# Mutating an antibody Fv against an archaeal methyltransferase HD domain

The target is the HD domain of tRNA (cytidine(56)-2'-O)-methyltransferase from Thermoplasma volcanium.

Target sequence: LINHVKSVKELAVAIAKKTNADINLVTAGALLHDIGRTQVQGITHAVVGADILRREGIDDRVVSIVEKHIGAGIQSEEAVKLGLPPDNYVPETIEEMIVAHADNLFAG

Starting Fv, with heavy (HC) and light (LC) chains each numbered sequentially: VH: QVQLQESGPGLVKPSQTLSLTCSFSGFSLSEKHEYVGWIRQPSGKGLEWLAHINEKGITVYNPSLKSRLTISKDTSKNQVSLKITSVTAADTAVYFCARLDYGAIAYLSWGQGTLVTVSS VL: DIQMTQSTSSLSASVGDRVTITCRASQSIDNLLNWYQQKPGKAVKLLIYWASTLESGVPSRFSGSGSGTDYTLTISSLQQEDFATYFCQQSYGYPWTFGQGTKLEIK

All structures and effects here are predicted rather than measured, so real binding may differ.

## Design 1: LC Y94→L

The complex with LC Y94→L is likely looser than with the starting Fv, which remains the template. In CDR-L3, the tyrosine rests against target V80 and P86. Leucine may cover that nonpolar patch less well, but the mutant cannot be placed reliably enough to tell.

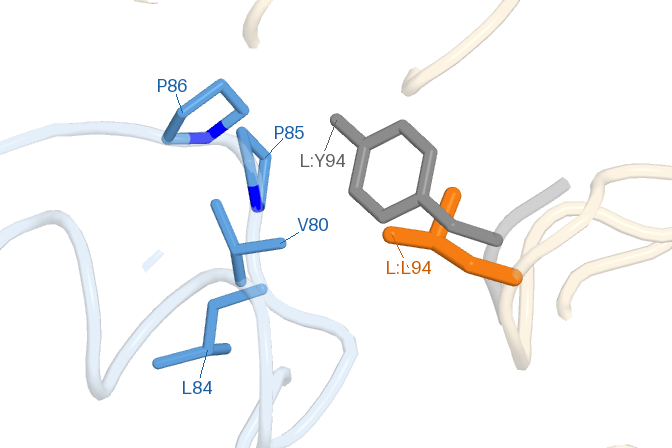
LC Y94→L beside target V80, L84, P85 and P86, with the old side chain gray, the new one orange and target residues blue. In every panel, a dashed line is a polar contact in that particular model; the discussion ignores those that don't recur across predictions.

## Design 2: HC H33→Y

With HC H33→Y in place, predicted binding falls sharply. The CDR-H1 histidine hydrogen-bonds to target E67 and D87. The tyrosine version yields no dependable structure, so the cause is unclear, and histidine stays.

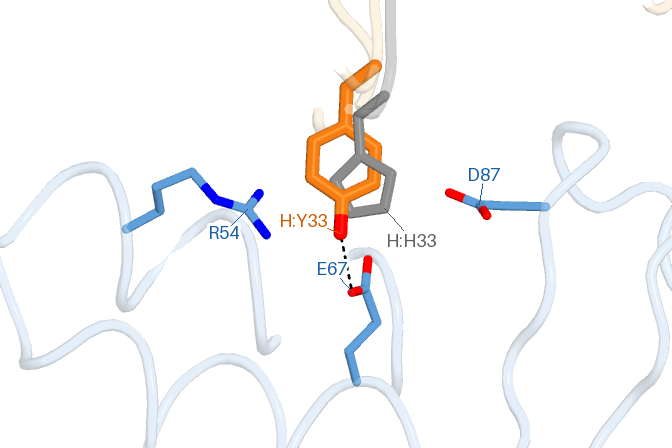
HC H33→Y with target R54, E67 and D87.

## Design 3: HC K56→S + HC V60→E

The affinity of HC K56→S + HC V60→E is estimated to be far below the template's, and both mutations are dropped. In CDR-H2, K56 forms a salt bridge with target D87, while V60 touches target V80 and P86. Losing the bridge or putting a charge against nonpolar residues could each hurt, but the new geometry is uncertain.

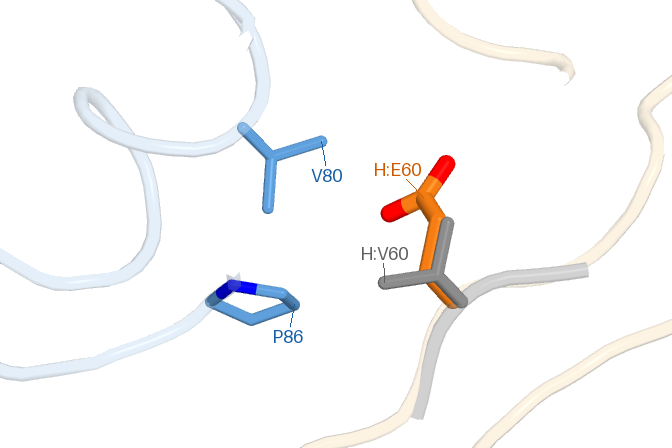
HC V60→E with target V80 and P86.

## Design 4: HC D101→R

Benchmarked against the template, HC D101→R ranks far higher for predicted binding. The CDR-H3 aspartate pairs with target R55 but sits near the negative target D51. Arginine reverses this, bridging to D51 while lying near the positive R55. Each has one attraction and one repulsion, which suggests that D51 is the more useful partner. HC Y102 also stops packing against target Y89. This becomes the template.

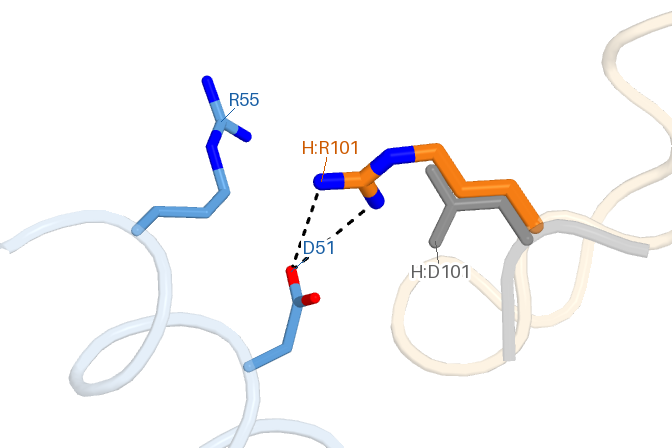
HC D101→R with target D51 and R55.

## Design 5: HC Y102→I + LC Y92→E

Once HC Y102→I + LC Y92→E is introduced, the modelled interaction weakens, so the template stands. HC Y102 contacts target V47 and P85 and hydrogen-bonds to target E67, D87 and Y89. Isoleucine keeps only P85, though some new packing appears elsewhere. LC position 92 just grazes target G83 either way. Neither mutation can be blamed individually.

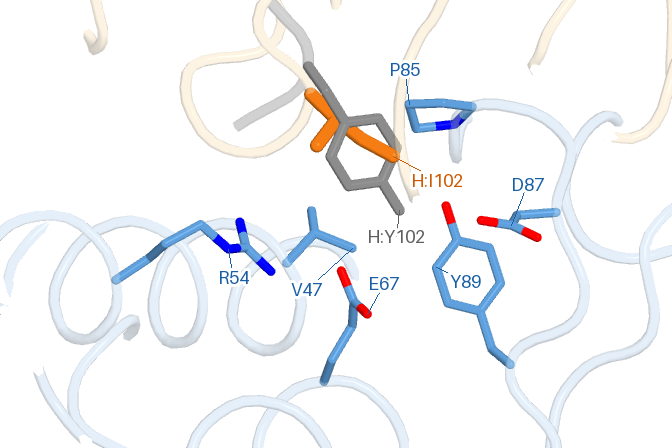
HC Y102→I with target V47, R54, E67, P85, D87 and Y89.

## Design 6: HC I58→N

The HC I58→N form is expected to grip the target about as tightly as the template. Both side chains lie against target P86, so this CDR-H2 contact apparently tolerates a polar residue. Isoleucine is retained.

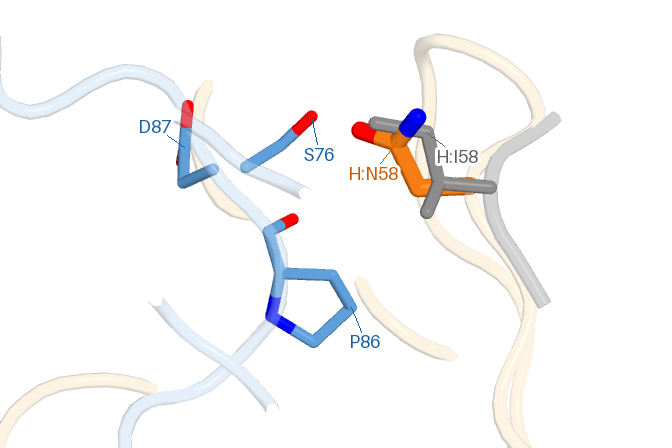
HC I58→N with target S76, P86 and D87.

## Design 7: HC V60→A + HC I105→F

The complex bearing HC V60→A + HC I105→F is likely tighter, and both mutations enter the template. Alanine preserves the contacts with target V80 and P86. In CDR-H3, isoleucine reaches only target V47, whereas phenylalanine spans T44, V47, V48 and P85.

A broad ring on this largely nonpolar surface plausibly helps, but the pair shares the credit. Elsewhere, HC H52 picks up target P86, HC I58 adds target S76 and D87, and HC H33 loses its hydrogen bond to D87.

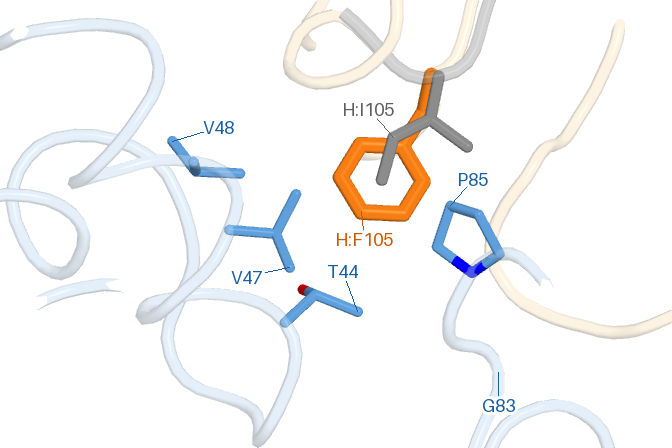
HC I105→F with target T44, V47, V48, G83 and P85.

## Design 8: HC G103→Y

With HC G103→Y, computed binding drops steeply. This CDR-H3 glycine only brushes target V47, V48 and D51. There may be no room for a ring against that helix, although the mutant gives no trustworthy structure to check. Glycine stays.

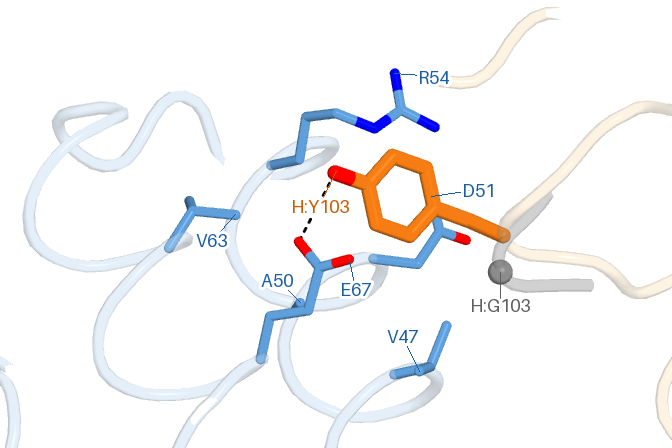
HC G103→Y with target V47, A50, D51, R54, V63 and E67.

## Design 9: HC Y102→V

The HC Y102→V variant's affinity is estimated to be higher than the template's, and it is carried forward. Valine keeps target P85 but gives up packing with target V47 and E67 and hydrogen bonds to E67 and Y89. Meanwhile, HC H33 switches from target E67 to target R54.

The lost contacts do not explain a gain, though that rearrangement might contribute. The similar isoleucine in design 5 comes with a second mutation and a different template, so smaller is not necessarily better.

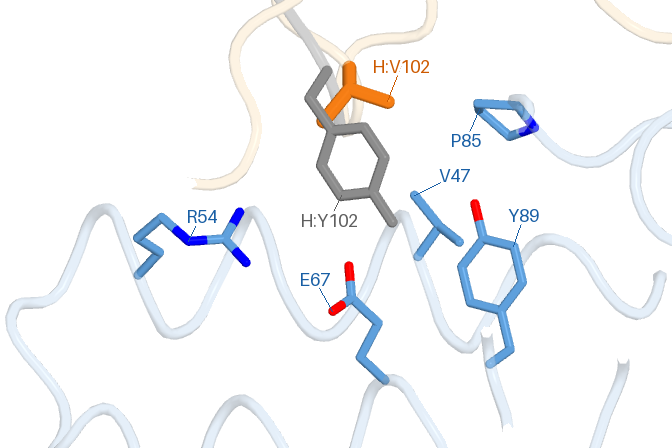
HC Y102→V with target V47, R54, E67, P85 and Y89.

## Design 10: LC Y92→L

Compared with the template, LC Y92→L ranks about equally for predicted binding and is not adopted. Either residue only skims target G83, so this CDR-L3 side chain probably contributes little packing.

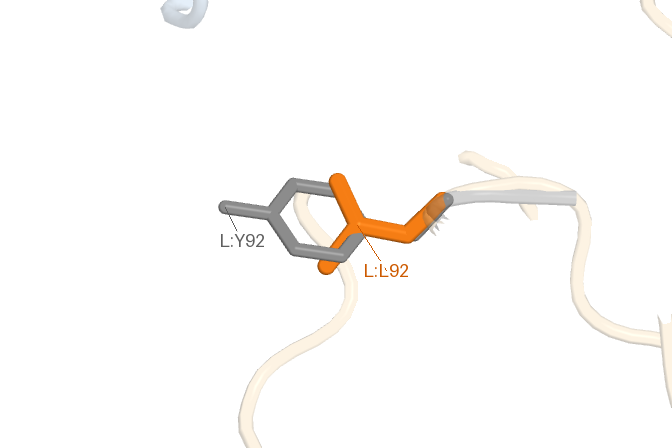
LC Y92→L, with no target residue close enough to draw.

## Design 11: HC Y35→K + LC Y94→L

Introducing HC Y35→K + LC Y94→L greatly weakens the predicted interaction, and neither is kept. Lysine in CDR-H1 still meets target P85 and P86 but lacks tyrosine's hydrogen bond to the P86 backbone. LC Y94 covers target V80, G83 and P85, while leucine hardly reaches V80. HC A60 loses target V80 too, and a few contacts form elsewhere. Given design 1, the leucine probably accounts for at least part of the drop.

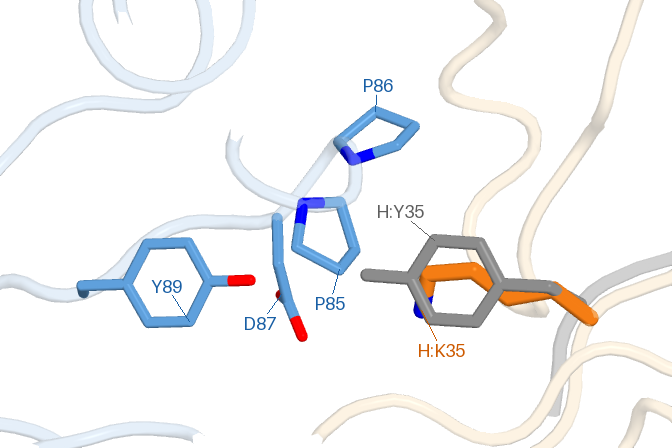
HC Y35→K with target P85, P86, D87 and Y89.

## Design 12: HC H33→W + LC T53→Y

The HC H33→W + LC T53→Y form is predicted to hold the target about as firmly as the template, which stays. Tryptophan trades histidine's hydrogen bond to target R54 for one to E67, and lies across target R54, D60, V63 and E67. In CDR-L2, tyrosine turns a marginal contact with target Q39 into packing and a hydrogen bond. The contacts do not reveal why these additions bring no benefit.

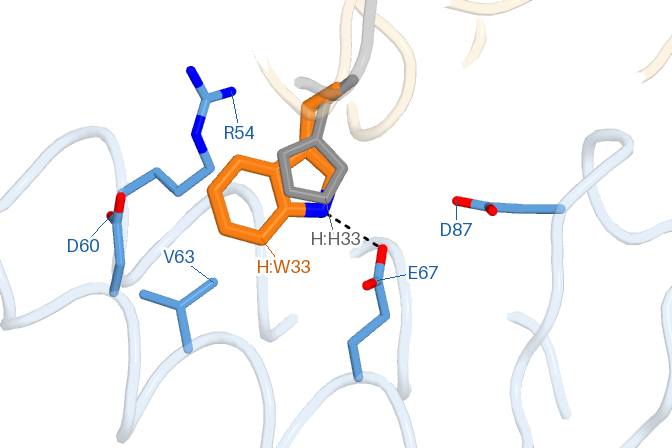
HC H33→W with target R54, D60, V63, E67 and D87.

## Design 13: HC E55→D

The complex with HC E55→D is likely about as tight as before. The CDR-H2 glutamate sits near the like-charged target D87, while the shorter aspartate makes no consistent contact. That repulsion seems to cost little, and glutamate remains.

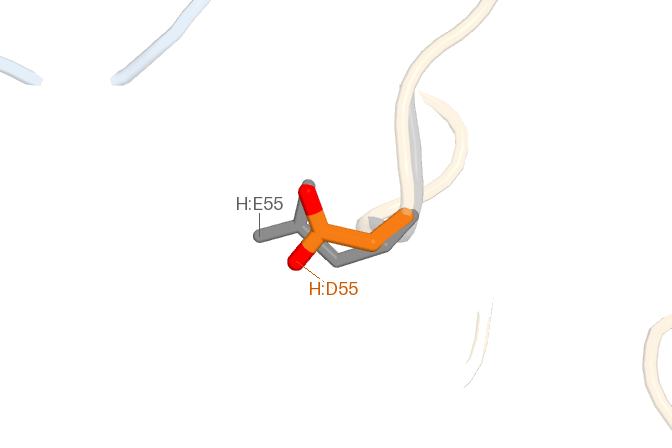
HC E55→D, with no target residue near enough to show.

## Design 14: HC Y35→T + HC I58→L

With HC Y35→T + HC I58→L in place, predicted binding stays roughly level, leaving the template unchanged. Threonine loses the packing with target P85 and P86 and the backbone hydrogen bond. Leucine keeps target P86 and D87 but loses S76. Unless leucine compensates, HC Y35 matters less than its contacts suggest.

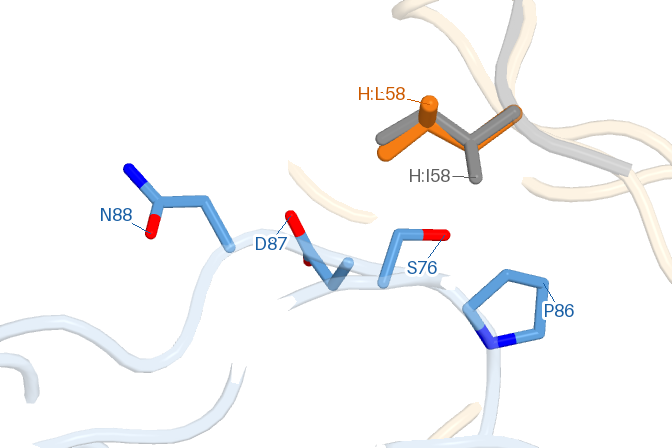
HC I58→L with target S76, P86, D87 and N88.

## Design 15: LC Y94→N

Affinity with LC Y94→N is estimated to be much lower, so tyrosine stays. Asparagine replaces the ring's packing across target V80, G83 and P85 with a hydrogen bond to the V80 backbone, and LC W96 gains one to the G83 backbone. These polar contacts appear to be a poor substitute for covering the loop.

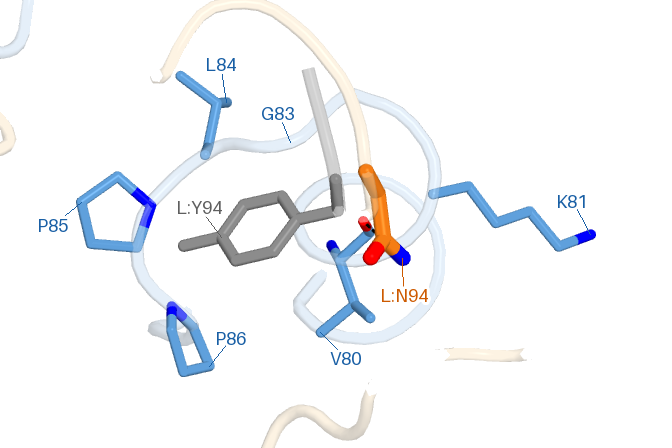
LC Y94→N with target V80, K81, G83, L84, P85 and P86.

## Design 16: LC D30→E

Set against the template, LC D30→E ranks lower for computed binding and is dropped. The CDR-L1 aspartate nestles against target V40 and Q41 and hydrogen-bonds to the backbone of Q41 and G42. Glutamate retains only the G42 bond. The charge is the same, so the extra methylene probably spoils the fit.

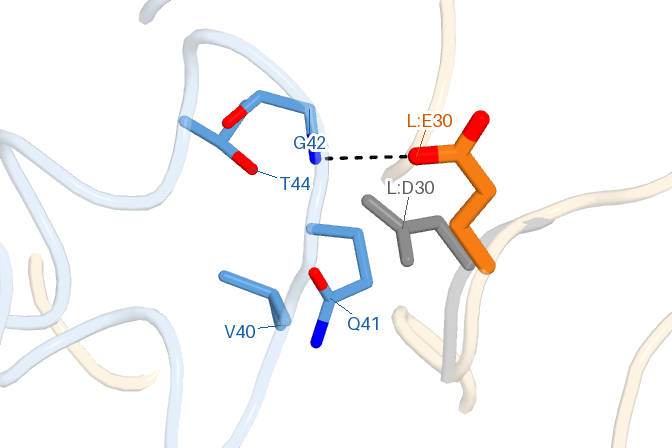
LC D30→E with target V40, Q41, G42 and T44.

## Design 17: HC H33→K

Once HC H33→K is introduced, the modelled interaction is about as strong as before. Lysine exchanges histidine's contacts with target R54 for salt bridges to target E67 and D87, apparently an even trade. The template keeps histidine.

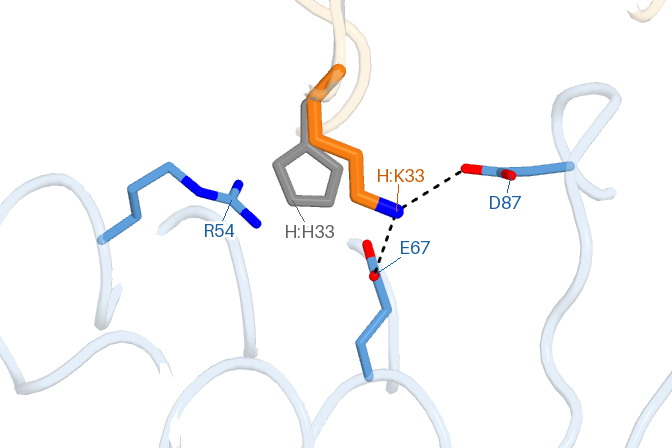
HC H33→K with target R54, E67 and D87.

## Design 18: LC Y94→V

The LC Y94→V form is expected to grip far less tightly and is set aside. Valine loses target G83 and P85 and scarcely reaches V80, although LC N31 gains a hydrogen bond to the target Q39 backbone. Hydrophobicity without the ring's reach seems insufficient.

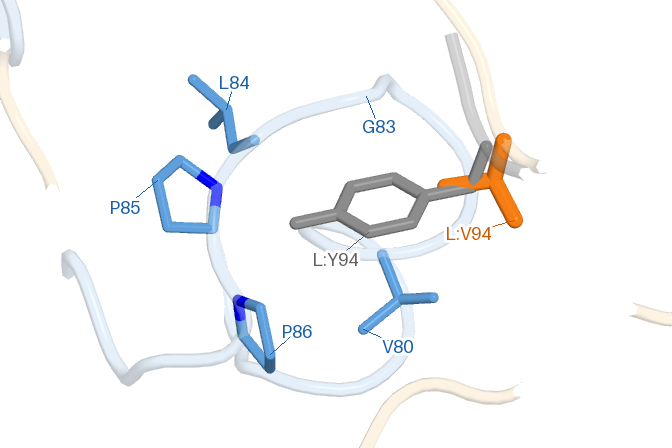
LC Y94→V with target V80, G83, L84, P85 and P86.

## What the predictions favor

The best overall is design 9, carrying HC V60→A + HC D101→R + HC Y102→V + HC I105→F. It is predicted to bind far better than the starting Fv, with a confidently modelled interface.

Final sequence: VH: QVQLQESGPGLVKPSQTLSLTCSFSGFSLSEKHEYVGWIRQPSGKGLEWLAHINEKGITAYNPSLKSRLTISKDTSKNQVSLKITSVTAADTAVYFCARLRVGAFAYLSWGQGTLVTVSS VL: DIQMTQSTSSLSASVGDRVTITCRASQSIDNLLNWYQQKPGKAVKLLIYWASTLESGVPSRFSGSGSGTDYTLTISSLQQEDFATYFCQQSYGYPWTFGQGTKLEIK

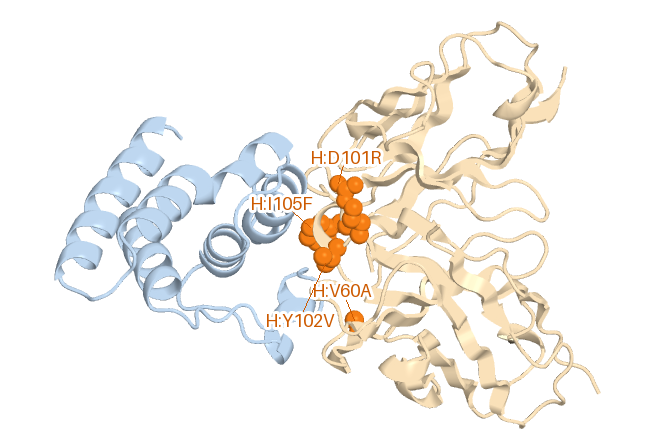
The whole final complex, with the target pale blue, the binder pale orange and side chains that differ from the start as orange spheres.

In CDR-H3, the predictions favor arginine at HC 101 to pair with target D51, valine at HC 102 against target P85, and glycine over tyrosine at HC 103. Phenylalanine at HC 105, covering target T44, V47, V48 and P85, is favored together with alanine at HC 60. On the light chain, they favor tyrosine at LC 94 over target V80, G83 and P85, and the short aspartate at LC 30 against the target Q41 and G42 backbone.

They argue against smaller residues at LC 94, glutamate at LC 30, and the pairs HC K56→S + HC V60→E and HC Y102→I + LC Y92→E. Tyrosine at HC 33 is also disfavored in the starting Fv, though later designs tolerate lysine or, alongside LC T53→Y, tryptophan. HC 55, HC 58 and LC 92 allow some variation, and extra contacts alone do not guarantee better predicted binding.